Side-chain recognition between a minibinder and an AMP-binding enzyme

The target, an AMP-binding enzyme from Kutzneria buriramensis (possibly a single domain of it): MSVALKIPSVLTMLRLTAQRYPKIVAVKDTYRKLTYESLLDEVRRLASYLRDLGVRPGTLVASCLPRGVAAVVTQAAVFTAGAVHVPIDADHPDELVSRLLDGVNARYLVVERERRVIGDVRQIAFGAPGIDESSPDEA

The starting 94-residue binder: MAKLSEKELKELVKKIAERSVDFAKAISGGDDDFDEEGLKKILKEIIYKNFKRRKKLSKKEVKKSLKKIEEKFPNNISASYVKEYIANNYGFLD

The predicted pose of the binder on its target:
């Protein structure tokens, strides 16, 4: 795709970092910490799941997640899938979230828990069992 | 984005750029000391153009932005992730 520019994919760059520093903590929040190898594994699984749901390069994938492990994993997975990440503050009321999703025409929303949003929006619960069952993708 | 006001659009673009640079720093394996605001500014410009124009950006425009980042942030891993974002999202709105 961008072979002429020789820009490695986000997954490739994350894979190389995880090879060098597999046990170093890459991201943490109050509940969790992930090493680079664990981060890579979760990123691959979520990216594969997103693609199975129809996410393609250029697809808009929104998230409504607080800062922390879930937000980082989601952004990395959206990048890995070649999609466009649209972060929405988790503290926004559901009506504002709906307006923002409609305004950018985003049909995918990654959340910790389902939001009351209007429209044709596929909500993806972070940590859902289907995500854990997805095979990791290689970039 | 027919429904978003100019103010709402600029805030969304700012958030996308902030989260993209924060992400790039988080996964680059270190706390690089570089001109983060300069990188965000380049990223905000191309994201905003794409949203506002409601048309694909030209390949020339995308390559110009990538070259500008490479010139200002040579060998910077965080900037490399941002270049990947730009390259993959060329024309990401209709």
């Amino acid at each position: 795709m961008s072979v002429a520019l020789k820009i490695p994919s986000v997954l490739t760059m994350l894979r190389l970092t995880a090879q060098r520093y597999p046990k170093i903590v890459a991201v943490k929040d109050t509940y969790r910490k992930l090493t680079y190898e664990s981060l890579l594994d979760e990123v691959r699984r979520l990216a594969s799941y997103l693609r199975d749901l129809g996410v393609r390069p250029g697809t808009l994938v929104a998230s409504c997640l607080p800062r922390g492990v879930a937000a980082v994993v989601t952004q990395a997975a959206v990048f890995t899938a070649g999609a466009v990440h649209v972060p929405i503050d988790a503290d926004h009321p559901d009506e504002l979230v709906s307006r923002l999703l409609d305004g950018v025409n985003a049909r995918y929303l990654v959340v910790e828990r389902e939001r009351r949003v209007i429209g044709d929006v596929r909500q993806i619960a972070f940590g859902a069992p289907g995500i854990d069952e997805s095979s990791p993708d290689e970039a | 984005m027919a429904k978003l006001s100019e103010k709402e659009l600029k805030e969304l673009v700012k958030k996308i750029a902030e989260r993209s640079v924060d992400f790039a720093k988080a996964i680059s394996g270190g706390d690089d000391d570089f001109d983060e605001e300069g990188l965000k500014k380049i990223l905000k410009e191309i994201i905003y153009k794409n949203f506002k124009r409601r048309k694909k950006l030209s390949k020339k425009e995308v390559k110009k932005s990538l070259k500008k980042i490479e010139e200002k942030f040579p060998n910077n891993i965080s900037a490399s992730y941002v270049k990947e974002y730009i390259a993959n999202n060329y024309g990401f709105l209709d």

The site is largely nonpolar. Target helices supply Val10, Met13, Val72, Ala76 and Phe79, along with the polar Gln75, and a strand runs from Val84 to Pro87. The target's Arg67, Asp89, Arg99 and Asp102 add charges. The binder meets this surface mainly through its first and fourth helices and its N-terminal loop. All structures here are computed, so read every effect on binding as a prediction, not a measurement. Each mutant carries swaps in the binder and is compared with the working design, the best one so far.

1. Lys3Tyr and Phe23Val. In the N-terminal loop, Lys3 forms a salt bridge with target Asp102; in helix 1, Phe23 rests against target Val10, Val72, Gln75, Ala76 and Phe79. For this mutant, predicted binding persists about unchanged, and the working design stands. Tyr3 makes a backbone hydrogen bond to target Arg99, while Val23 reaches only Val72 and Gln75. A smaller nonpolar residue seems tolerable at 23, although the other swap could mask a cost.

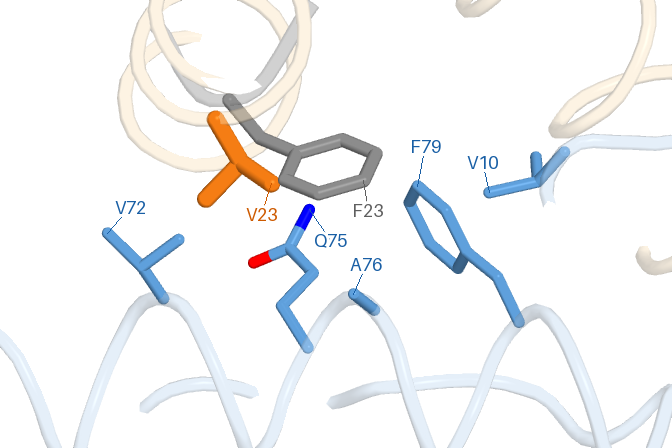
Phe23Val beside target Val10, Val72, Gln75, Ala76 and Phe79, with the old side chain gray, the new one orange and target residues blue. Dashes in these pictures mark polar contacts in a single prediction; the text follows the consensus of the predictions, so the two can differ.

2. Arg19Glu and Glu84Met. Arg19, in helix 1, lies against target Pro87 and near the like charge of Arg67; Glu84, in helix 4, touches target Ser9 and Val10. The mutant is predicted to keep its affinity and is set aside. Glu19 retains Pro87, and Met84 extends to target Met13. Any benefit from removing the repulsion may be offset by the loss of binder Lys15's salt bridge to target Asp89.

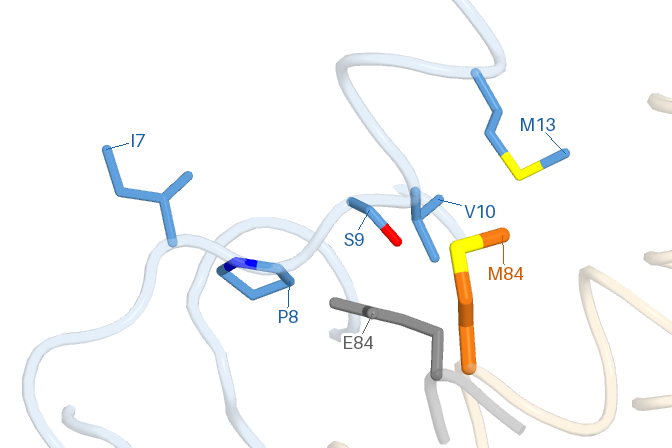
Glu84Met with target Ile7, Pro8, Ser9, Val10 and Met13.

3. Phe23Tyr. This swap adds a hydroxyl to the ring lying among target Val10, Val72, Gln75, Ala76 and Phe79. Relative to the working design, it seems to leave modeled complex formation unaffected, and it is not adopted. Tyr23 loses Val10 but holds the rest, probably because the aromatic face is preserved.

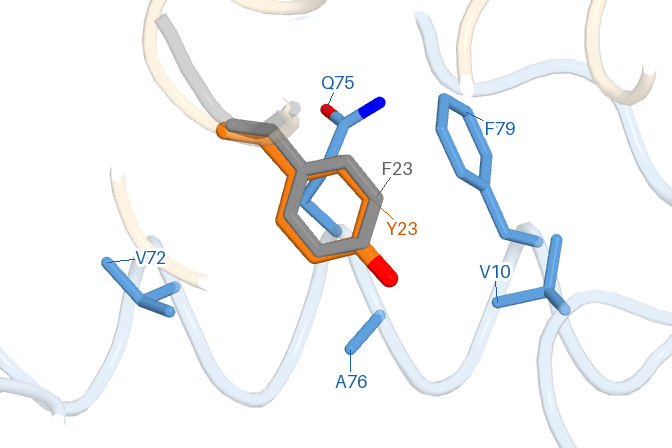
Phe23Tyr with target Val10, Val72, Gln75, Ala76 and Phe79.

4. Met1Val. The binder's first residue leans on target Gly103 and Val104. For the Met1Val mutant, predicted binding stays much the same, so methionine remains. Valine touches only Val104, suggesting that the extra reach matters little at a chain end.

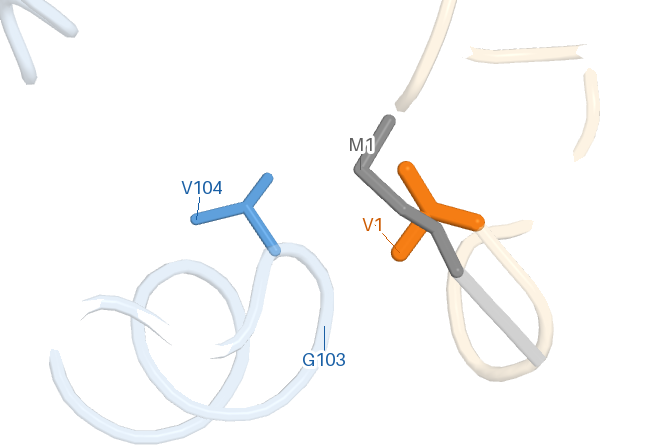
Met1Val with target Gly103 and Val104.

5. Ala26Glu. Binder Ala26, in helix 1, just grazes the target's own Ala26. The mutant is expected to retain its affinity and is not kept. Glu26 merely brushes target Val72, so its charge probably escapes burial at the rim of the site.

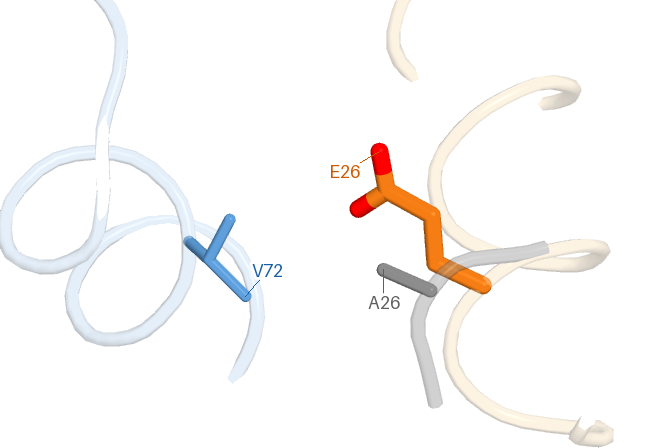
Ala26Glu with target Val72.

6. Phe23Arg. A charged chain replaces the ring that contacts target Val10, Val72, Gln75, Ala76 and Phe79. Relative to the working design, the swap is predicted to disfavor complex formation strongly, and it is rejected. The binder can no longer be placed reliably on the target. Since valine and tyrosine are tolerated, the likely cause is the cost of stripping water from a charge in a mostly nonpolar pocket.

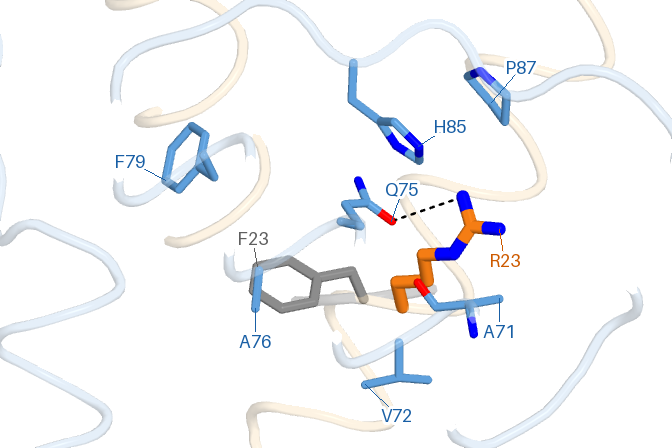
Phe23Arg with target Ala71, Val72, Gln75, Ala76, Phe79, His85 and Pro87.

7. Arg19Gln and Phe92Trp. Arg19 touches target Pro87 near Arg67, while Phe92, in the C-terminal loop, has no lasting partner on the target. For this mutant, computed binding holds roughly level, and neither swap is retained. Gln19 keeps Pro87, and Trp92 remains unengaged. Again, removing the like charge brings no evident gain.

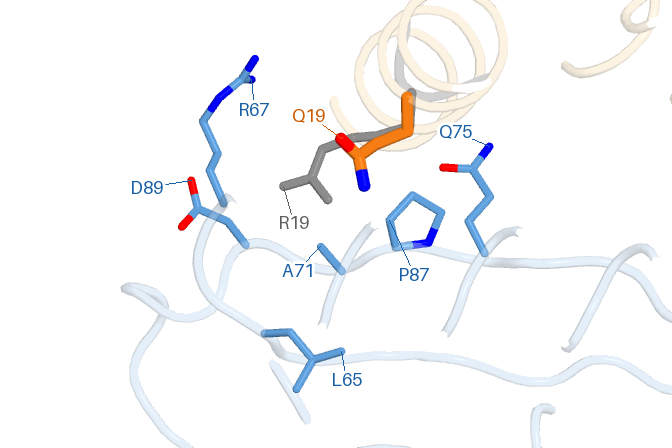
Arg19Gln with target Leu65, Arg67, Ala71, Gln75, Pro87 and Asp89.

8. Ile27Pro and Lys83Glu. Ile27, in helix 1, skims target Val10, Tyr36, Leu39 and Val72; Lys83, in helix 4, skims target Ile7. The mutant loses predicted affinity and is discarded. No dependable model of the complex emerges. Proline lacks a backbone amide hydrogen and could disrupt helix 1, but the charge reversal at 83 may also contribute.

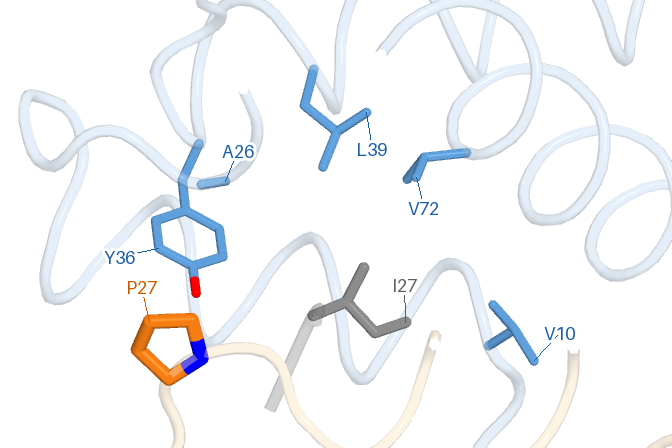
Ile27Pro, laid onto the earlier design's pose, with target Val10, Ala26, Tyr36, Leu39 and Val72.

9. Gly29Ser and Phe92Tyr. Both sit in loops, Gly29 lightly touching target Tyr36 and Phe92 making no regular contact. Relative to the working design, the pair seems to have little effect on modeled complex formation and is left behind. Ser29 still grazes Tyr36, and Tyr92 just reaches target Leu5. Such glancing contacts probably bury too little surface to matter.

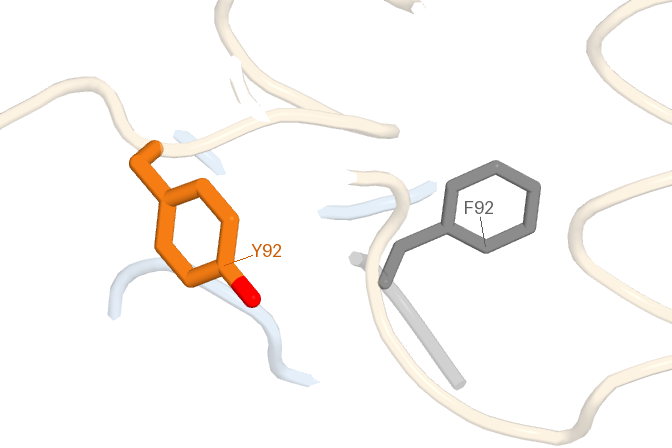
Phe92Tyr, with the old binder laid onto the new pose and no target residue close enough to draw.

10. Tyr81Phe and Glu84Leu. In helix 4, Tyr81 covers target Val10 and Met13, and Glu84 meets Ser9 and Val10. For this mutant, predicted binding is essentially unchanged, and the working design stays. Phe81 keeps only Met13, while Leu84 adds target Ile7. Making this face more hydrophobic appears to redistribute contacts without a net benefit.

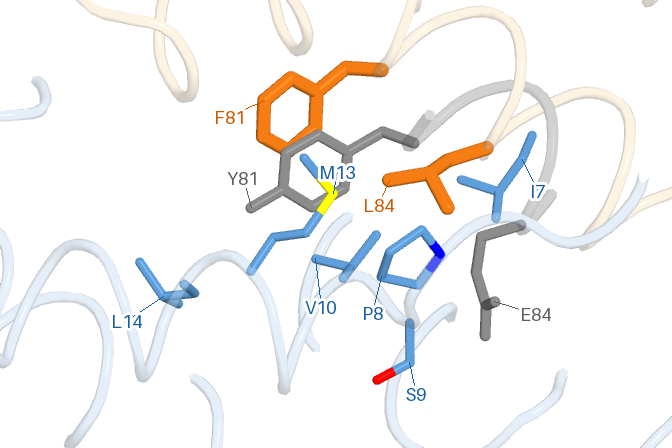
Glu84Leu and Tyr81Phe with target Ile7, Pro8, Ser9, Val10, Met13 and Leu14.

11. Gly91Leu. Gly91, in the C-terminal loop, has no consistent contact with the target. The mutant is predicted to gain affinity and becomes the working design. Leu91 only brushes target Val84, but binder Asn89 now meets target Phe79, Lys63 meets Leu5, and Met1 meets Asn105; Lys3 loses its salt bridge. Replacing a flexible glycine may steady the loop and its neighbors, since leucine's own contact seems too slight to explain the gain.

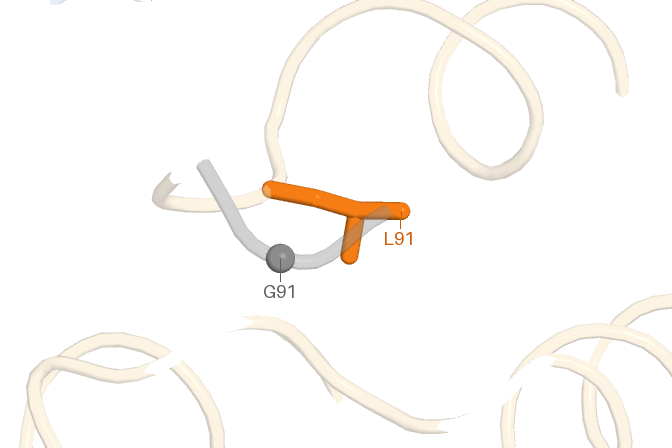
Gly91Leu, with the old binder laid onto the new pose and no target residue near enough to show.

12. Met1Ile and Leu4Asn. In the N-terminal loop, Met1 now touches target Asn105, and Leu4 lies against target Leu100 and Gly103. Relative to the working design, the pair is predicted to weaken complex formation greatly, and it is rejected. Neither new residue holds on to the target, and binder Lys63 loses Leu5. As valine was tolerated at position 1, the loss of a nonpolar anchor at 4 is the likelier cause, though that swap is not tested alone.

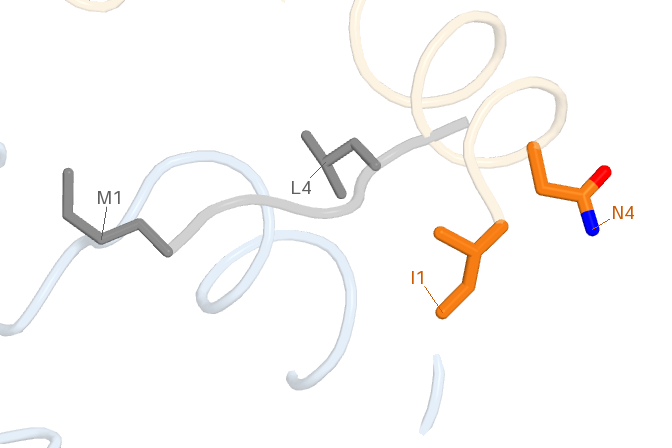
Leu4Asn and Met1Ile, with the old binder laid onto the new pose and no target residue close enough to draw.

13. Ile16Thr. Ile16, in helix 1, rests on target Pro87. For the Ile16Thr mutant, predicted binding improves, and the swap joins Leu91 in the working design. Thr16 keeps Pro87, and binder Glu11 reaches target His92 while nearing the like charge of Asp89. Binder Met1, Phe51 and Lys63 lose contacts. A smaller branched residue may let the helix seat differently, but the contacts do not clearly explain the gain.

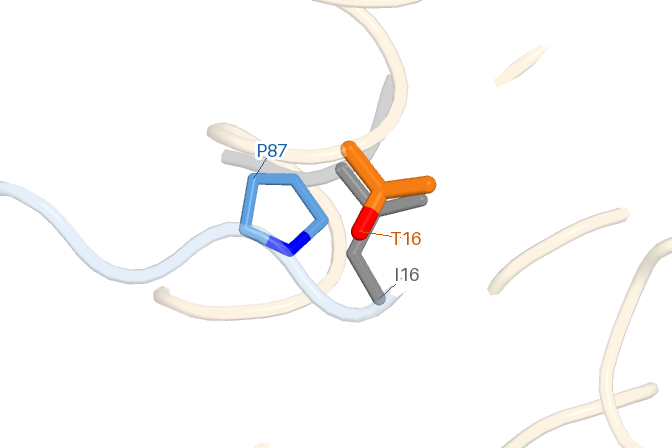
Ile16Thr with target Pro87.

14. Arg19Glu and Ile27Tyr. Arg19 now hydrogen-bonds to the backbone of target Leu65 and touches Ala71 and Pro87; Ile27 skims target Leu14, Thr17, Tyr36 and Leu39. The mutant is computed to lose affinity and is dropped. The binder shifts, with Glu19 keeping only Pro87, Tyr27 pressing on Leu14, and binder Glu11 and Lys15 leaving target His92 and Asp89, respectively. Glu19 was tolerated in mutant 2, which casts suspicion on tyrosine's bulk, but the lost hydrogen bond could also matter here.

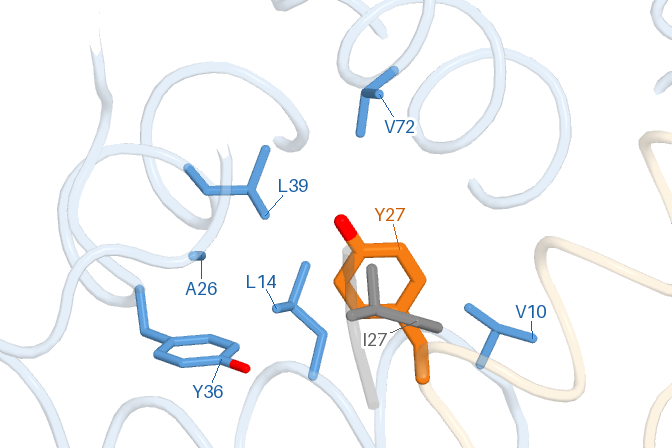
Ile27Tyr with target Val10, Leu14, Ala26, Tyr36, Leu39 and Val72.

15. Leu66Val. Leu66, in helix 3, has no stable contact with the target. Relative to the working design, the swap seems to disfavor modeled complex formation, so leucine stays. Val66 makes no stable contact either, yet the binder moves: its Ile77 meets target Val10 and Met13, while its Tyr81 loses Met13. The effect is probably indirect, as a shorter residue less suited to helices could alter the binder's own packing.

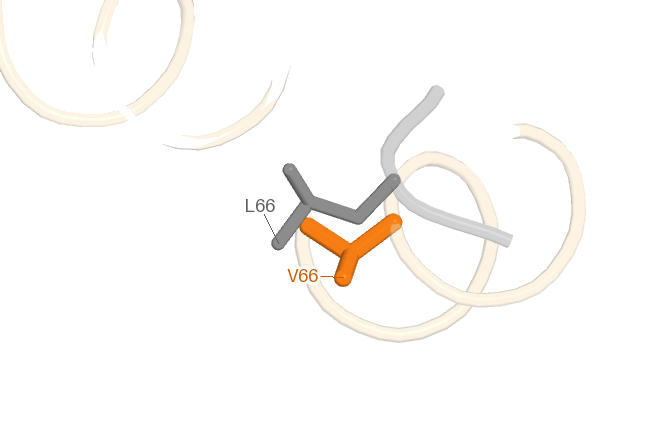
Leu66Val, with the old binder laid onto the new pose and no target residue near enough to show.

16. Glu8Met and Ala87Leu. Glu8, in helix 1, forms a salt bridge with target Arg99 and touches Leu96 and Leu100; Ala87, in helix 4, has no regular target partner. For this mutant, predicted binding deteriorates, and neither swap is kept. Met8 lies against Arg99 and Leu100 but cannot pair charges, and Leu87 stays unengaged. Binder Leu4 also loses target Leu100, and Tyr90 loses Phe79. The missing salt bridge is a plausible cause, although added bulk at 87 cannot be excluded.

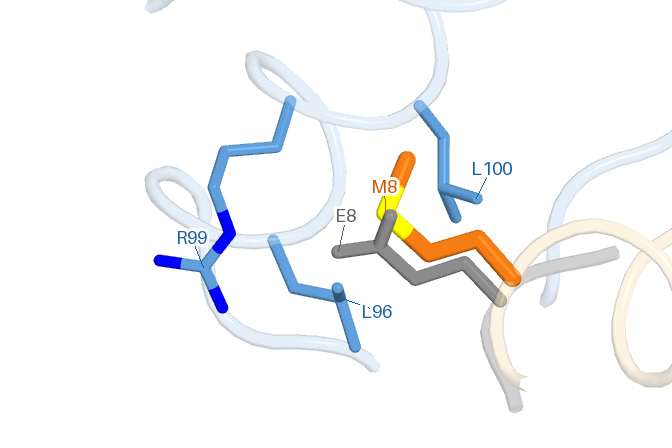
Glu8Met with target Leu96, Arg99 and Leu100.

17. Ser20Asn. Ser20, in helix 1, only just reaches target Gln75. The mutant is predicted to keep its affinity, and serine remains. Asn20 hydrogen-bonds to Gln75, but the new bond may do little more than replace bonds to water.

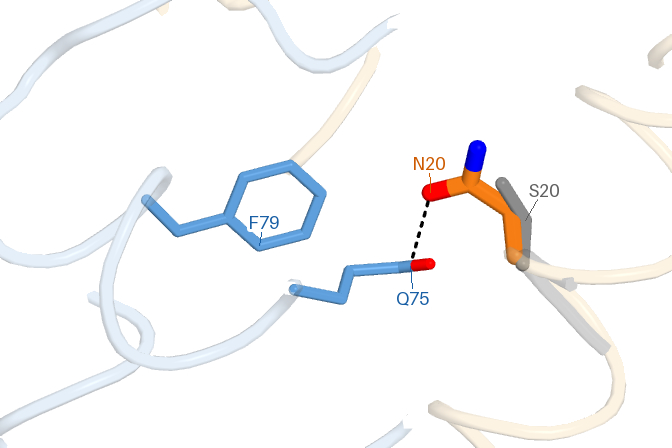
Ser20Asn with target Gln75 and Phe79.

18. Glu84Ala and Tyr85Ile. In helix 4, Glu84 now touches only target Ser9, and Tyr85 lies against target Phe79. Relative to the working design, the pair is predicted to favor complex formation, and both swaps are carried forward. The binder shifts, with Ala84 meeting Ser9 and Val10 and Ile85 keeping Phe79. Binder Ile27 gains a backbone hydrogen bond to target Tyr36, Phe51 reaches Val86, and Lys63 regains Leu5, while Glu11 leaves Asp89 and His92. Smaller side chains may let helix 4 settle closer. Charge removal alone seems insufficient, since mutants with methionine or leucine at 84 showed no gain, but neither swap can be credited separately.

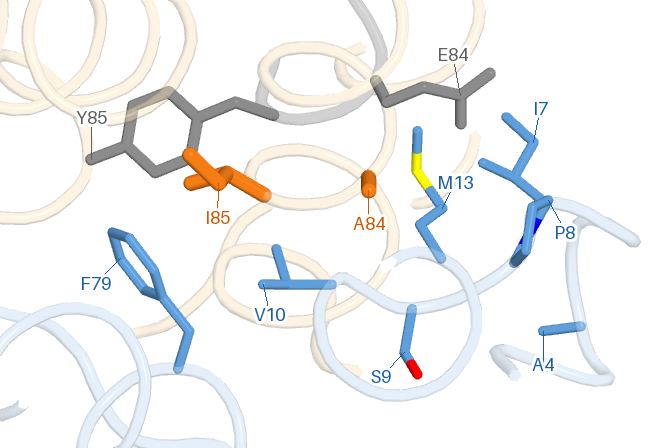
Glu84Ala and Tyr85Ile with target Ala4, Ile7, Pro8, Ser9, Val10, Met13 and Phe79.

19. Arg19Trp. Arg19 now lies against target Pro87 and the like-charged Arg67, and makes a backbone hydrogen bond to Gln75. For the Arg19Trp mutant, predicted binding remains about the same, so arginine is kept. Trp19 covers target Arg67, Ala71 and Pro87 without that hydrogen bond. The trade appears even, as expected of a permissive position.

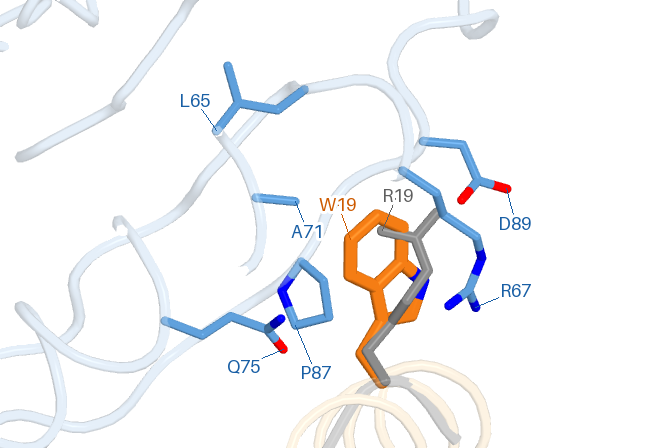
Arg19Trp with target Leu65, Arg67, Ala71, Gln75, Pro87 and Asp89.

The best design is mutant 18, which carries Ile16Thr, Glu84Ala, Tyr85Ile and Gly91Leu. Its interface is modeled with confidence, and it is predicted to bind far better than the starting binder.

Its sequence: MAKLSEKELKELVKKTAERSVDFAKAISGGDDDFDEEGLKKILKEIIYKNFKRRKKLSKKEVKKSLKKIEEKFPNNISASYVKAIIANNYLFLD

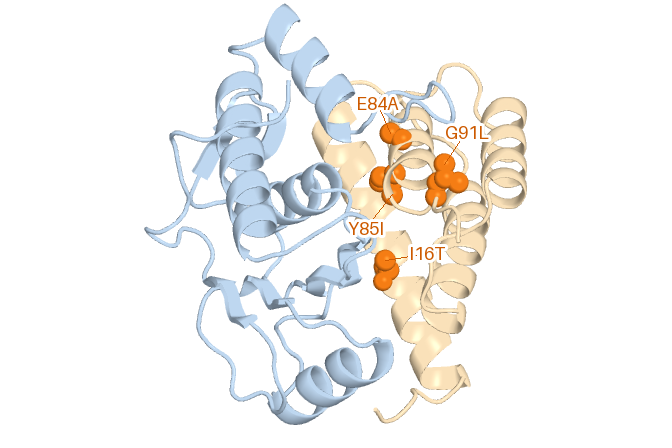
The final complex, with the target pale blue, the binder pale orange and the side chains that differ from the start as orange spheres.

For this target, the predictions favor an uncharged, preferably aromatic or nonpolar residue at binder position 23, facing target Val72, Gln75, Ala76 and Phe79. Binder Tyr81 covers target Val10 and Met13, and the compact Ala84 and Ile85 are favored as a pair against Ser9, Val10 and Phe79. Threonine is preferred to isoleucine at 16, over target Pro87, and leucine to glycine at 91, which ends up against target Leu5. Nearby, binder Asn88 and Asn89 hydrogen-bond to the target's backbone, and Asp22 pairs with target Arg67, though none of these is tested by a swap.

The models also favor keeping binder Leu4 against target Leu100, Glu8 opposite target Arg99, and Ile27 near target Leu14 and Tyr36, with the caution that this evidence comes from double mutants. They argue against arginine at 23, valine at 66, and probably proline or a bulky ring at 27. Binder positions 1, 19, 20, 26, 29 and 92 appear tolerant, and an extra contact or hydrogen bond there brings no predicted gain.